Side-chain changes in a minibinder against a gammaproteobacterial thioredoxin family protein

Target, a thioredoxin family protein from Gammaproteobacteria (possibly one domain of it): MKTYKKIFCLLLAVFSCNAFSFSEQPYNQGYSPERDPFSDFELAVKDAQKNNTTVLLILGGDWCIWCHKLSSFMKKEDSVRERWDETFTTMKVNVSEENYNDEFLSYLPEPQGYPFFVMINVEREIVGKKDTGGLESMWGGYSVSEFNQFIERWSDYNNSVIE

Starting minibinder, 84 residues: MTLLEKVKIKFPEDYQTISEESQKRIKELEQKIDEVSEEIKQNRGSKKLKFRLRALIQEYAQNKGEVERAIKRMEFINTVVNSL

The two are predicted to dock like this:
Amino acid sequence: MKTYKKIFCLLLAVFSCNAFSFSEQPYNQGYSPERDPFSDFELAVKDAQKNNTTVLLILGGDWCIWCHKLSSFMKKEDSVRERWDETFTTMKVNVSEENYNDEFLSYLPEPQGYPFFVMINVEREIVGKKDTGGLESMWGGYSVSEFNQFIERWSDYNNSVIE
Amino acid sequence: MTLLEKVKIKFPEDYQTISEESQKRIKELEQKIDEVSEEIKQNRGSKKLKFRLRALIQEYAQNKGEVERAIKRMEFINTVVNSL
Repeated sequence: MKTYKKIFCLLLAVFSCNAFSFSEQPYNQGYSPERDPFSDFELAVKDAQKNNTTVLLILGGDWCIWCHKLSSFMKKEDSVRERWDETFTTMKVNVSEENYNDEFLSYLPEPQGYPFFVMINVEREIVGKKDTGGLESMWGGYSVSEFNQFIERWSDYNNSVIE
Repeated sequence: MTLLEKVKIKFPEDYQTISEESQKRIKELEQKIDEVSEEIKQNRGSKKLKFRLRALIQEYAQNKGEVERAIKRMEFINTVVNSL
């Protein structure tokens, strides 16, 4: 009874995290040349529909230092990451010489650099883009204040489109 | 002036801190930047080639030790790529 309750509660907690706050979906694990972004996008849209979020594509690659800085920032800043995960369903799209994903990228706006954000709603409409240089701190790395402001804008968008 | 020459002037070598692996990668990236730049001349306005070129130039800058704010680097890259 006691062990079964702990396992059941643990399973419920895992499912709850996966359904709402967990961002460990296969399409957000890293920049993988082997993944199909068309298939990943369909999964991300279904998850965004379920969670009332906006899909956020991160264009980048393992060669990209600021892409690693972004991942480290999100790992370090728990409150930013929590609010991010409540607002976005995040999908990484690989852009590297192993696979540039030319066909998938042909549908997207042209970035100035990497990482680059593209916001897409559950109707599959591109509703925003963001060059992440604007989210930097004056002293290096990414800014908590800039990210909180960016997240709030998109949280407001999500609330405005709830029917 | 070639696009590669503009890139080399913007991101000069940072001797003493560049690893042998980075030095090798820089030479590979110079060749790839030239190749994509030439291909763009034959496919003007090619979106996919511009996506590639932007990634190659950014990786080049990183291997040269460029760690300054990304916005200034992105502005330069956008300027030279859009000039093609």

The site is built largely from target loops, which present the aromatic Trp63, Tyr100 and Tyr114, the acidic Glu97, Asp102, Glu110 and Glu136, and exposed backbone around Pro111. The binder lays its third helix across them, flanked by its second and fourth. All structures and binding effects here are computed, not measured.

Each step mutates the parent sequence, the best design up to that point. Mutated residues always belong to the binder, and the partners they contact to the target.

The first step is Arg52→Val + Ala55→Ile + Met74→Thr. Arg52 packs on the target's Tyr100 and forms a salt bridge with Asp102, Ala55 lies against Trp63 and Tyr114, and Met74 rests on Gln112 and Gly113. With the parent sequence as the baseline, these mutations sharply lower predicted affinity. No reliable binding arrangement emerges. A charge pair is removed, and all the replacements are β-branched, which helices tolerate poorly; either could contribute.

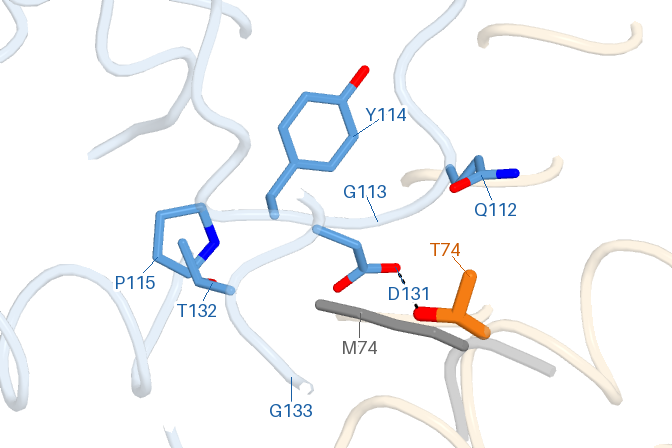
Met74→Thr near the target's Gln112 and Gly113, with the old side chain gray, the new one orange and target residues blue. The close-ups each come from a single predicted structure, whose polar contacts are dashed; some don't hold up in repeat predictions, and the text doesn't count them.

Next comes Arg25→Trp + Phe51→Tyr + Arg54→Val. The arginines pair with the target's Glu97 and Glu110 respectively, while Phe51 packs on Leu105, Glu110 and Pro111. Carrying these mutations, the binder forms a much weaker predicted interaction than the parent. Its placement is uncertain, so the added tyrosine hydroxyl cannot be judged apart from the loss of positive charge opposite the glutamates.

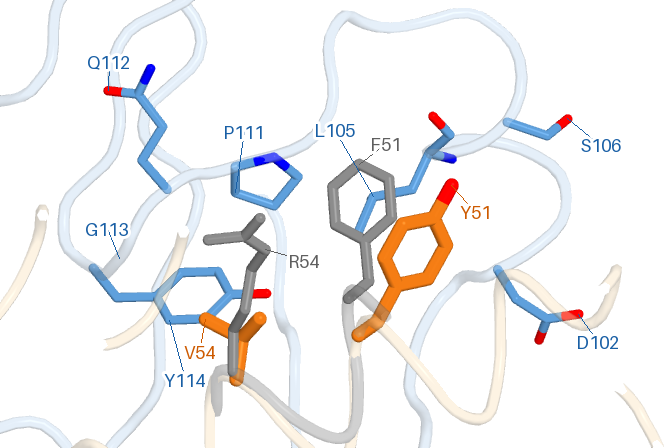
Phe51→Tyr and Arg54→Val with the target's Leu105, Pro111 and Tyr114.

Lys47→Met + Arg52→Leu + Asn82→His alters the lysine that hydrogen-bonds to the target backbone at Ser106 and Leu108, the arginine paired with Asp102, and an asparagine that grazes Glu110. Under this variant, interaction is predicted to be strongly disfavoured. The model cannot settle on a complex. Methionine and leucine have no side-chain hydrogen-bond donors, which may be the problem at such polar positions.

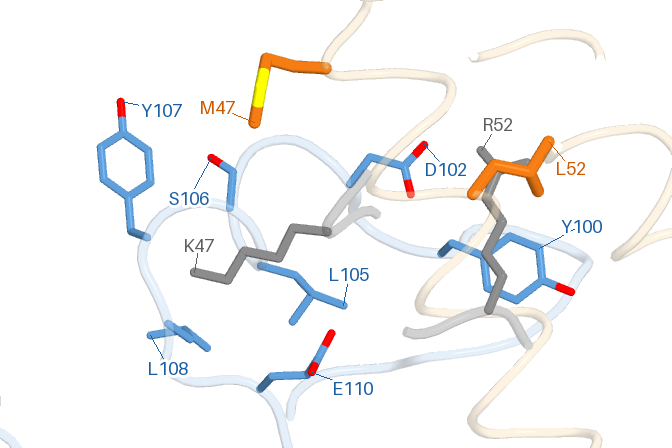
Lys47→Met and Arg52→Leu overlaid on the parent's pose, near the target's Asp102, Ser106 and Leu108.

In Ala55→Arg + Gln58→Ser + Glu59→Asp, all the original residues touch the target's Trp63. Ala55 and Gln58 also meet Tyr114, with Gln58 hydrogen-bonding to its backbone. The predicted effect on affinity is severely detrimental, and no dependable geometry results. Arginine may crowd the aromatic rings, while serine and aspartate may fall short of them.

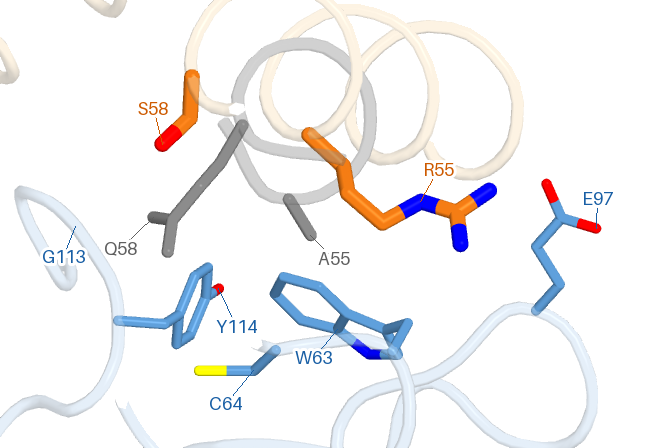
Gln58→Ser and Ala55→Arg beside the target's Trp63 and Tyr114.

Arg25→Asn + Gln58→Val + Gln62→Ile replaces the partner of the target's Glu97 and the glutamines that bond to its backbone, Gln58 at Tyr114 and Gln62 at Trp63 and Ile65. The variant is dropped, as it is predicted to bind far worse. It has no well-defined position on the target. Valine and isoleucine cannot reproduce the amide hydrogen bonds, although the Arg25 mutation could also explain the loss.

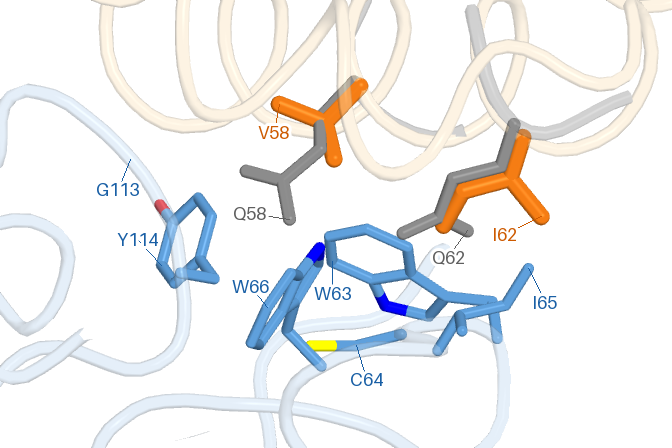
Gln62→Ile and Gln58→Val overlaid on the parent's pose, with the target's Trp63, Ile65 and Tyr114.

Arg25→Thr, made alone, changes a second-helix residue whose contact is the salt bridge to the target's Glu97. Relative to the parent, it greatly lowers predicted affinity, leaving no credible docked structure. Here the effect belongs to one position. A short, neutral threonine presumably offers neither the reach nor the charge to engage the glutamate.

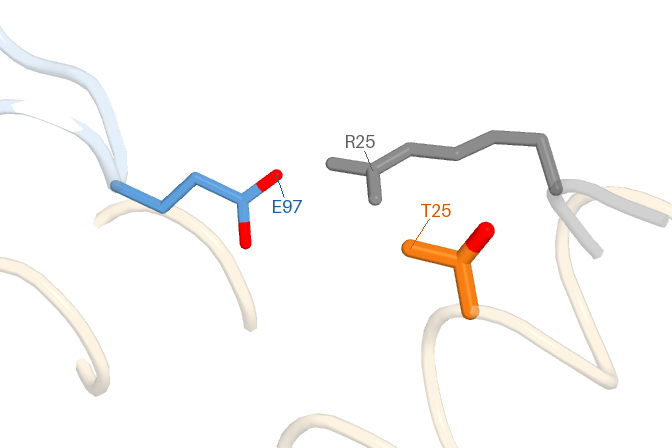
Arg25→Thr overlaid on the parent's pose, opposite the target's Glu97.

The following step is Lys47→Gln + Arg54→Ala + Arg69→Trp. Lys47 bonds to the target backbone at Ser106 and Leu108, Arg54 holds Glu110 and the Pro111 backbone, and Arg69 only brushes Glu136, Ser137 and Met138. The modelled interaction is far weaker than the parent's, and the binder's location is unresolved. Every mutation removes a positive charge facing an acidic site, a plausible shared cause.

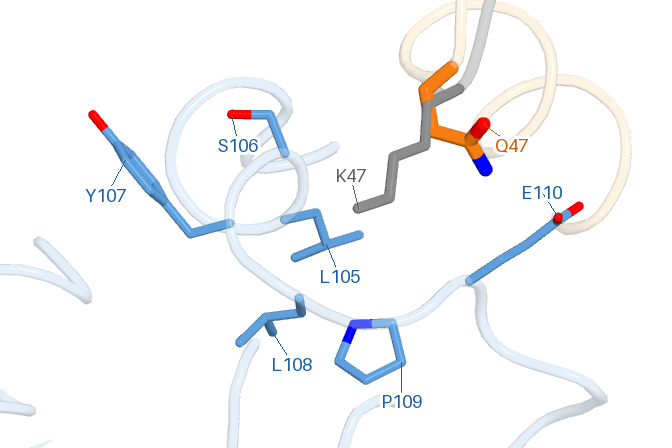
Lys47→Gln near the target's Ser106, Leu108 and Glu110.

In Lys6→Glu + Arg54→Leu + Ile71→Met, Lys6 has no lasting contact, Arg54 engages the target's Glu110 and Pro111, and Ile71 packs on Gly133. Binding is predicted to be heavily disfavoured. Leu54 hardly reaches Glu110, Met71 loses touch with the target, and the binder shifts. Its Lys50 takes over the Glu110 salt bridge, but Arg25 and Lys47 lose their polar bonds, suggesting that Arg54 may help position the whole helix.

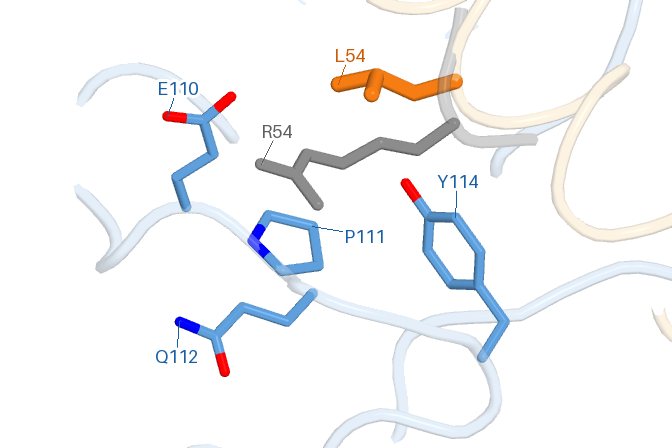
Arg54→Leu beside the target's Glu110 and Pro111.

Arg25→Ile + Lys48→Gly + Gln62→Glu changes the partner of the target's Glu97, a lysine resting on Asp102, and the glutamine bonded to the backbone of Trp63 and Ile65. The expected effect on affinity is detrimental. Ile25 makes no stable contact, Gly48 scarcely meets Asp102, and Glu62 keeps only Ile65. The binder moves, giving up its Arg54 salt bridge and Met74 packing. A complex can therefore still be modelled without Arg25, though a poorer one. Glutamate's lack of an amide donor may explain the missing Trp63 bond.

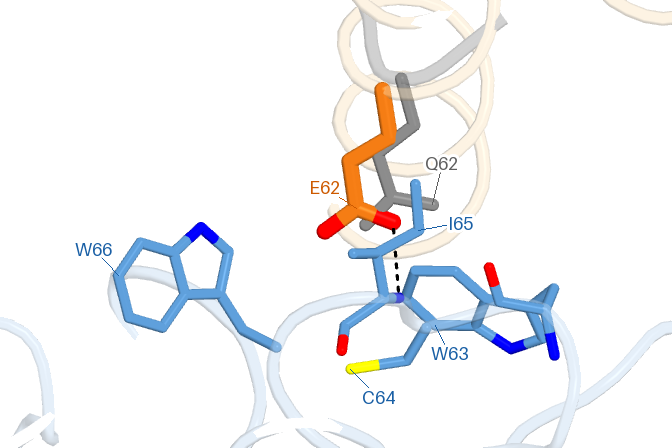
Gln62→Glu with the target's Trp63, Cys64 and Ile65.

Lys50→Phe + Arg52→Val + Arg54→Tyr replaces a lysine at the fringe of the target's Glu110 and the arginines paired with Asp102 and Glu110. The variant is set aside, with far worse predicted binding. No convincing complex forms, probably because uncharged side chains now face both carboxylates.

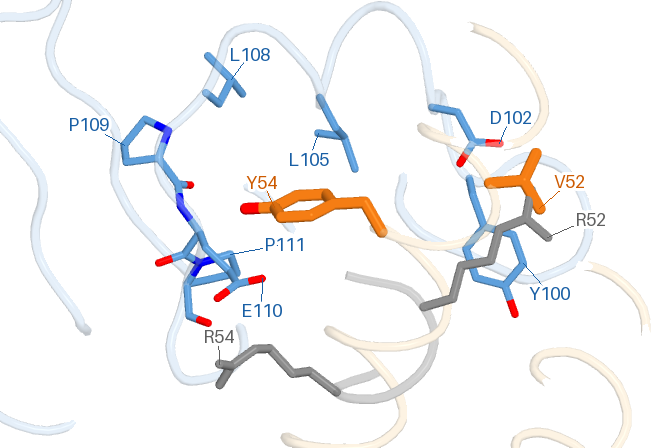
Arg54→Tyr and Arg52→Val overlaid on the parent's pose, near the target's Tyr100, Asp102 and Glu110.

In Tyr15→Glu + Lys48→Ala + Lys64→Ala, only Lys48 has a steady contact, packing on the target's Asp102 without a salt bridge. Against the parent, the mutations raise predicted affinity, and the variant becomes the new parent sequence. Ala48 still packs on Asp102, and the binder's Phe51 now reaches the target's Leu59. Position 48 appears not to need a charge. Alanine may also stabilise the helix, but no mutation can be credited individually.

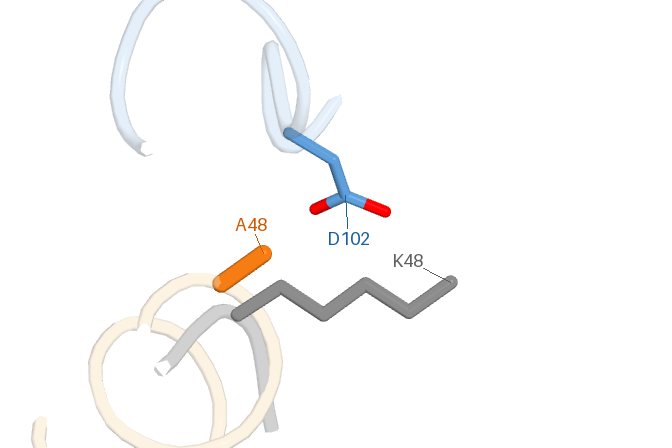
Lys48→Ala beside the target's Asp102.

Lys47→Thr + Phe51→His + Glu59→Tyr follows. Lys47 bonds to the target backbone, Phe51 sits among Leu59, Leu105, Leu108, Glu110 and Pro111, and Glu59 touches Trp63. With these mutations, the binder forms a weaker predicted interaction than its parent. Thr47 bonds to the backbone of Leu105 and Ser106, and Tyr59 stays on Trp63. His51 gains hydrogen bonds to Pro109 and Tyr114 but leaves Leu59 and Leu108, while the binder's Lys50 displaces Arg54 in the Glu110 salt bridge. The new polar bonds may not repay the lost hydrophobic packing.

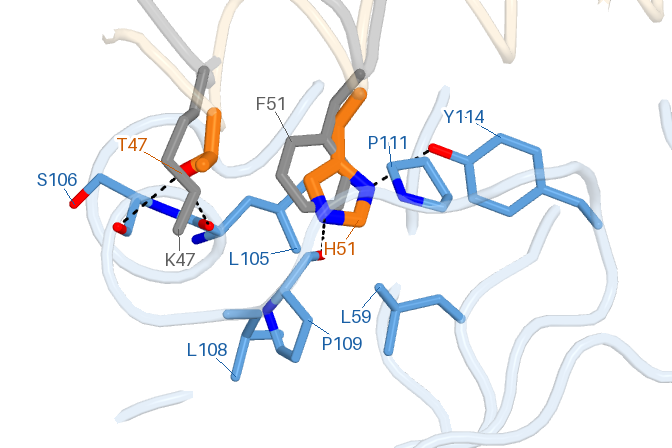
Phe51→His and Lys47→Thr among the target's Leu105, Ser106, Pro109 and Tyr114.

Phe51→Trp + Glu59→Val + Arg73→Ile changes the ring in that same pocket, the glutamate on the target's Trp63, and an arginine skimming Trp66. Under this variant, the computed interaction is strongly disfavoured. Trp51 extends to Tyr114 and Phe116 and bonds to the Pro109 backbone, Val59 remains on Trp63, and Ile73 makes no lasting contact. The binder's Met74, however, comes off Gln112 and Gly113. The larger ring may fill the pocket at the expense of the fit elsewhere.

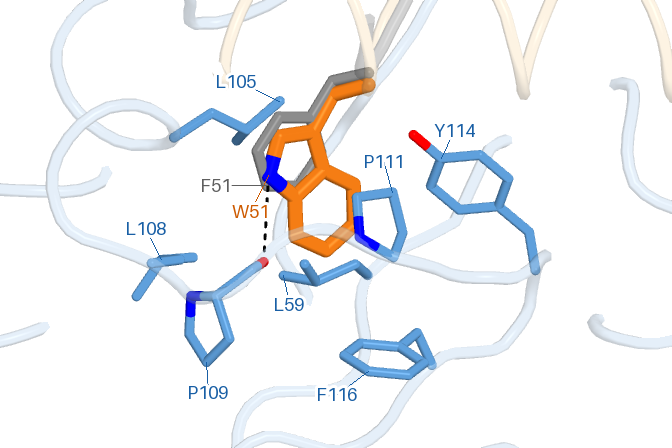
Phe51→Trp with the target's Leu59, Leu105, Pro109, Tyr114 and Phe116.

Lys10→Arg alters a first-helix residue with no steady target contact. Its predicted effect on affinity is beneficial, and it is carried forward. Arg10 also stays clear of the target, and the binder's Phe51 actually loses its packing on Leu59 and Leu108. The contacts do not explain this gain.

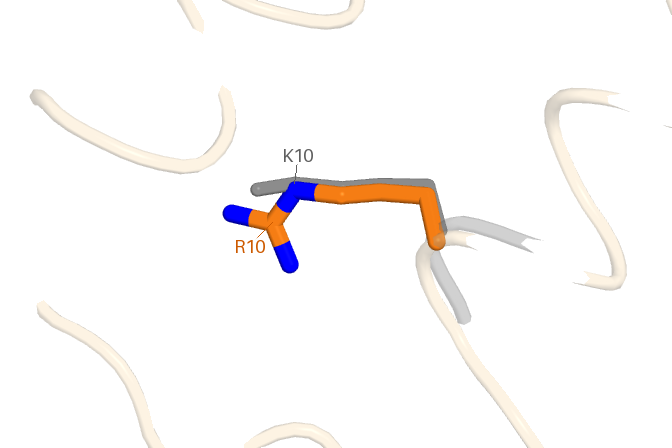
Lys10→Arg, with no target residue close enough to be drawn.

In Asp14→Asn + Glu59→Met + Glu66→Asp, the loop residues Asp14 and Glu66 have no steady contact, while Glu59 packs on the target's Trp63. The variant is predicted to bind better and is kept as the parent sequence. Met59 packs on both Trp63 and Glu97, and the binder gains packing from Lys32 to Glu97, Phe51 to Leu108 and Arg54 to Pro111. A flexible, neutral side chain may cover the tryptophan while relieving repulsion from Glu97. Yet Tyr59 and Val59 were also neutral and appeared in poorer variants, and methionine's contribution is not isolated.

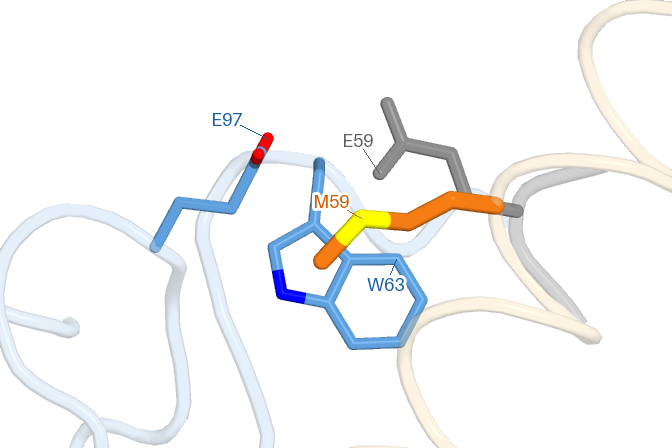
Glu59→Met with the target's Trp63 and Glu97.

Arg25→Gln + Arg54→Glu + Ile71→Val changes the arginines paired with the target's Glu97 and Glu110, and the isoleucine on Gly133. Compared with the parent, it lowers predicted affinity by a wide margin. Gln25 and Val71 make no steady contact, and Glu54 lies along Pro111 to Tyr114 without arginine's polar bonds. The binder's Lys47 and Lys50 leave Glu110, and a salt bridge that Arg69 forms with Glu136 in this parent disappears. Charge reversal beside Glu110 probably compounds the loss of Arg25.

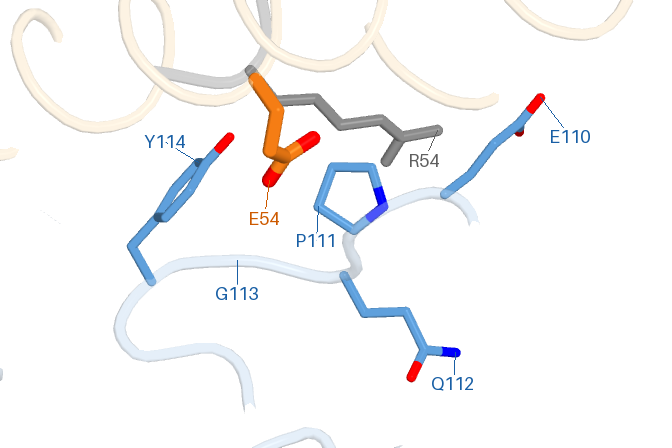
Arg54→Glu near the target's Glu110, Pro111, Gln112 and Tyr114.

In Leu56→Tyr + Gln58→Ala + Asn78→Asp, Leu56 lightly touches the target's Glu97 and Tyr100, Gln58 packs on Trp63 and bonds to the Tyr114 backbone, and Asn78 rests on Gln112. The resulting interaction is predicted to be much weaker than the parent's. Tyr56 packs on Glu97 and hydrogen-bonds to Tyr100, and Asp78 stays on Gln112, but Ala58 retains only Trp63. The binder's Lys32 and Met59 also lose their packing on Glu97. The tyrosine may crowd these neighbours without making up for the Tyr114 bond.

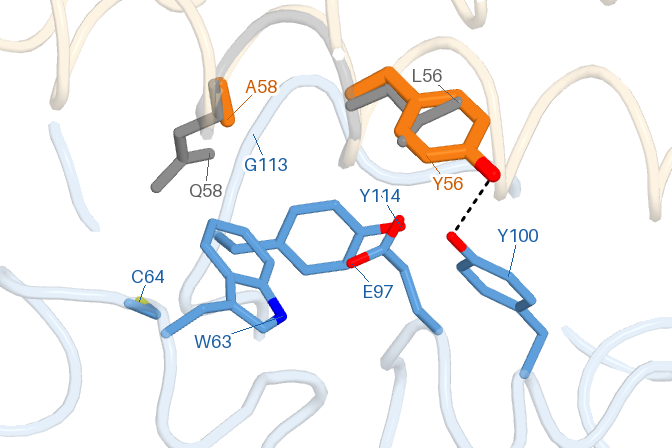
Gln58→Ala and Leu56→Tyr with the target's Trp63, Glu97, Tyr100 and Tyr114.

Ala55→Leu + Gln58→Asn + Arg69→His changes both residues lying on the target's Trp63 and Tyr114, together with the arginine paired with Glu136. Modelled binding is strongly disfavoured. Leu55 spreads onto Val95, Ser96 and Tyr100, Asn58 keeps its packing but misses the Tyr114 backbone bond, and His69 exchanges the salt bridge for a hydrogen bond. The binder's Phe51 leaves Leu108, and Lys47 and Lys50 stop packing on Glu110. Leucine may wedge the helix outward, and asparagine, a methylene shorter than glutamine, probably lacks the necessary reach.

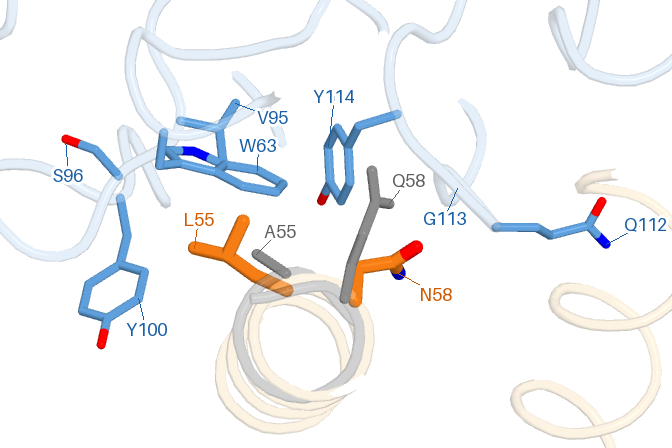
Ala55→Leu and Gln58→Asn among the target's Trp63, Val95, Tyr100 and Tyr114.

The best design overall carries Lys10→Arg + Asp14→Asn + Tyr15→Glu + Lys48→Ala + Glu59→Met + Lys64→Ala + Glu66→Asp. It is predicted to bind far better than the starting design, with a confidently modelled interface.

Final sequence: MTLLEKVKIRFPENEQTISEESQKRIKELEQKIDEVSEEIKQNRGSKALKFRLRALIQMYAQNAGDVERAIKRMEFINTVVNSL

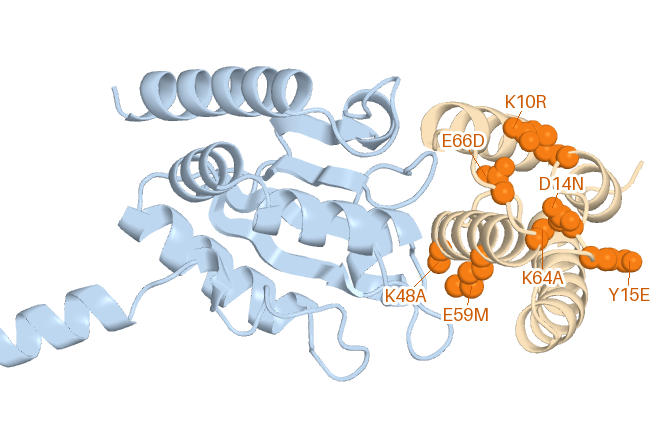
The final complex, with the target pale blue, the binder pale orange and side chains that differ from the start as orange spheres.

The predictions favour a binder that meets this target's carboxylates with long, positive side chains: Arg25 and Lys32 at Glu97, Arg52 at Asp102, Arg54 at Glu110 and Arg69 at Glu136. They also favour donors long enough to reach the exposed target backbone, as binder Lys47, Gln58 and Gln62 do. The nonpolar contacts appear to depend on fit, with phenylalanine at binder position 51 against the target's Leu105, Leu108 and Pro111, alanine at 55 against Trp63 and Tyr114, methionine at 59 over Trp63, and Ile71 and Met74 against Gly133 and Gly113 respectively. Alanine suffices at 48.

The changes to avoid, on these predictions, are neutralising or reversing the interface arginines, shortening the glutamines, and enlarging positions 51 or 55 merely to add contacts. Among these, only the cost of replacing Arg25 is shown in isolation; the others are inferred from mutations made together.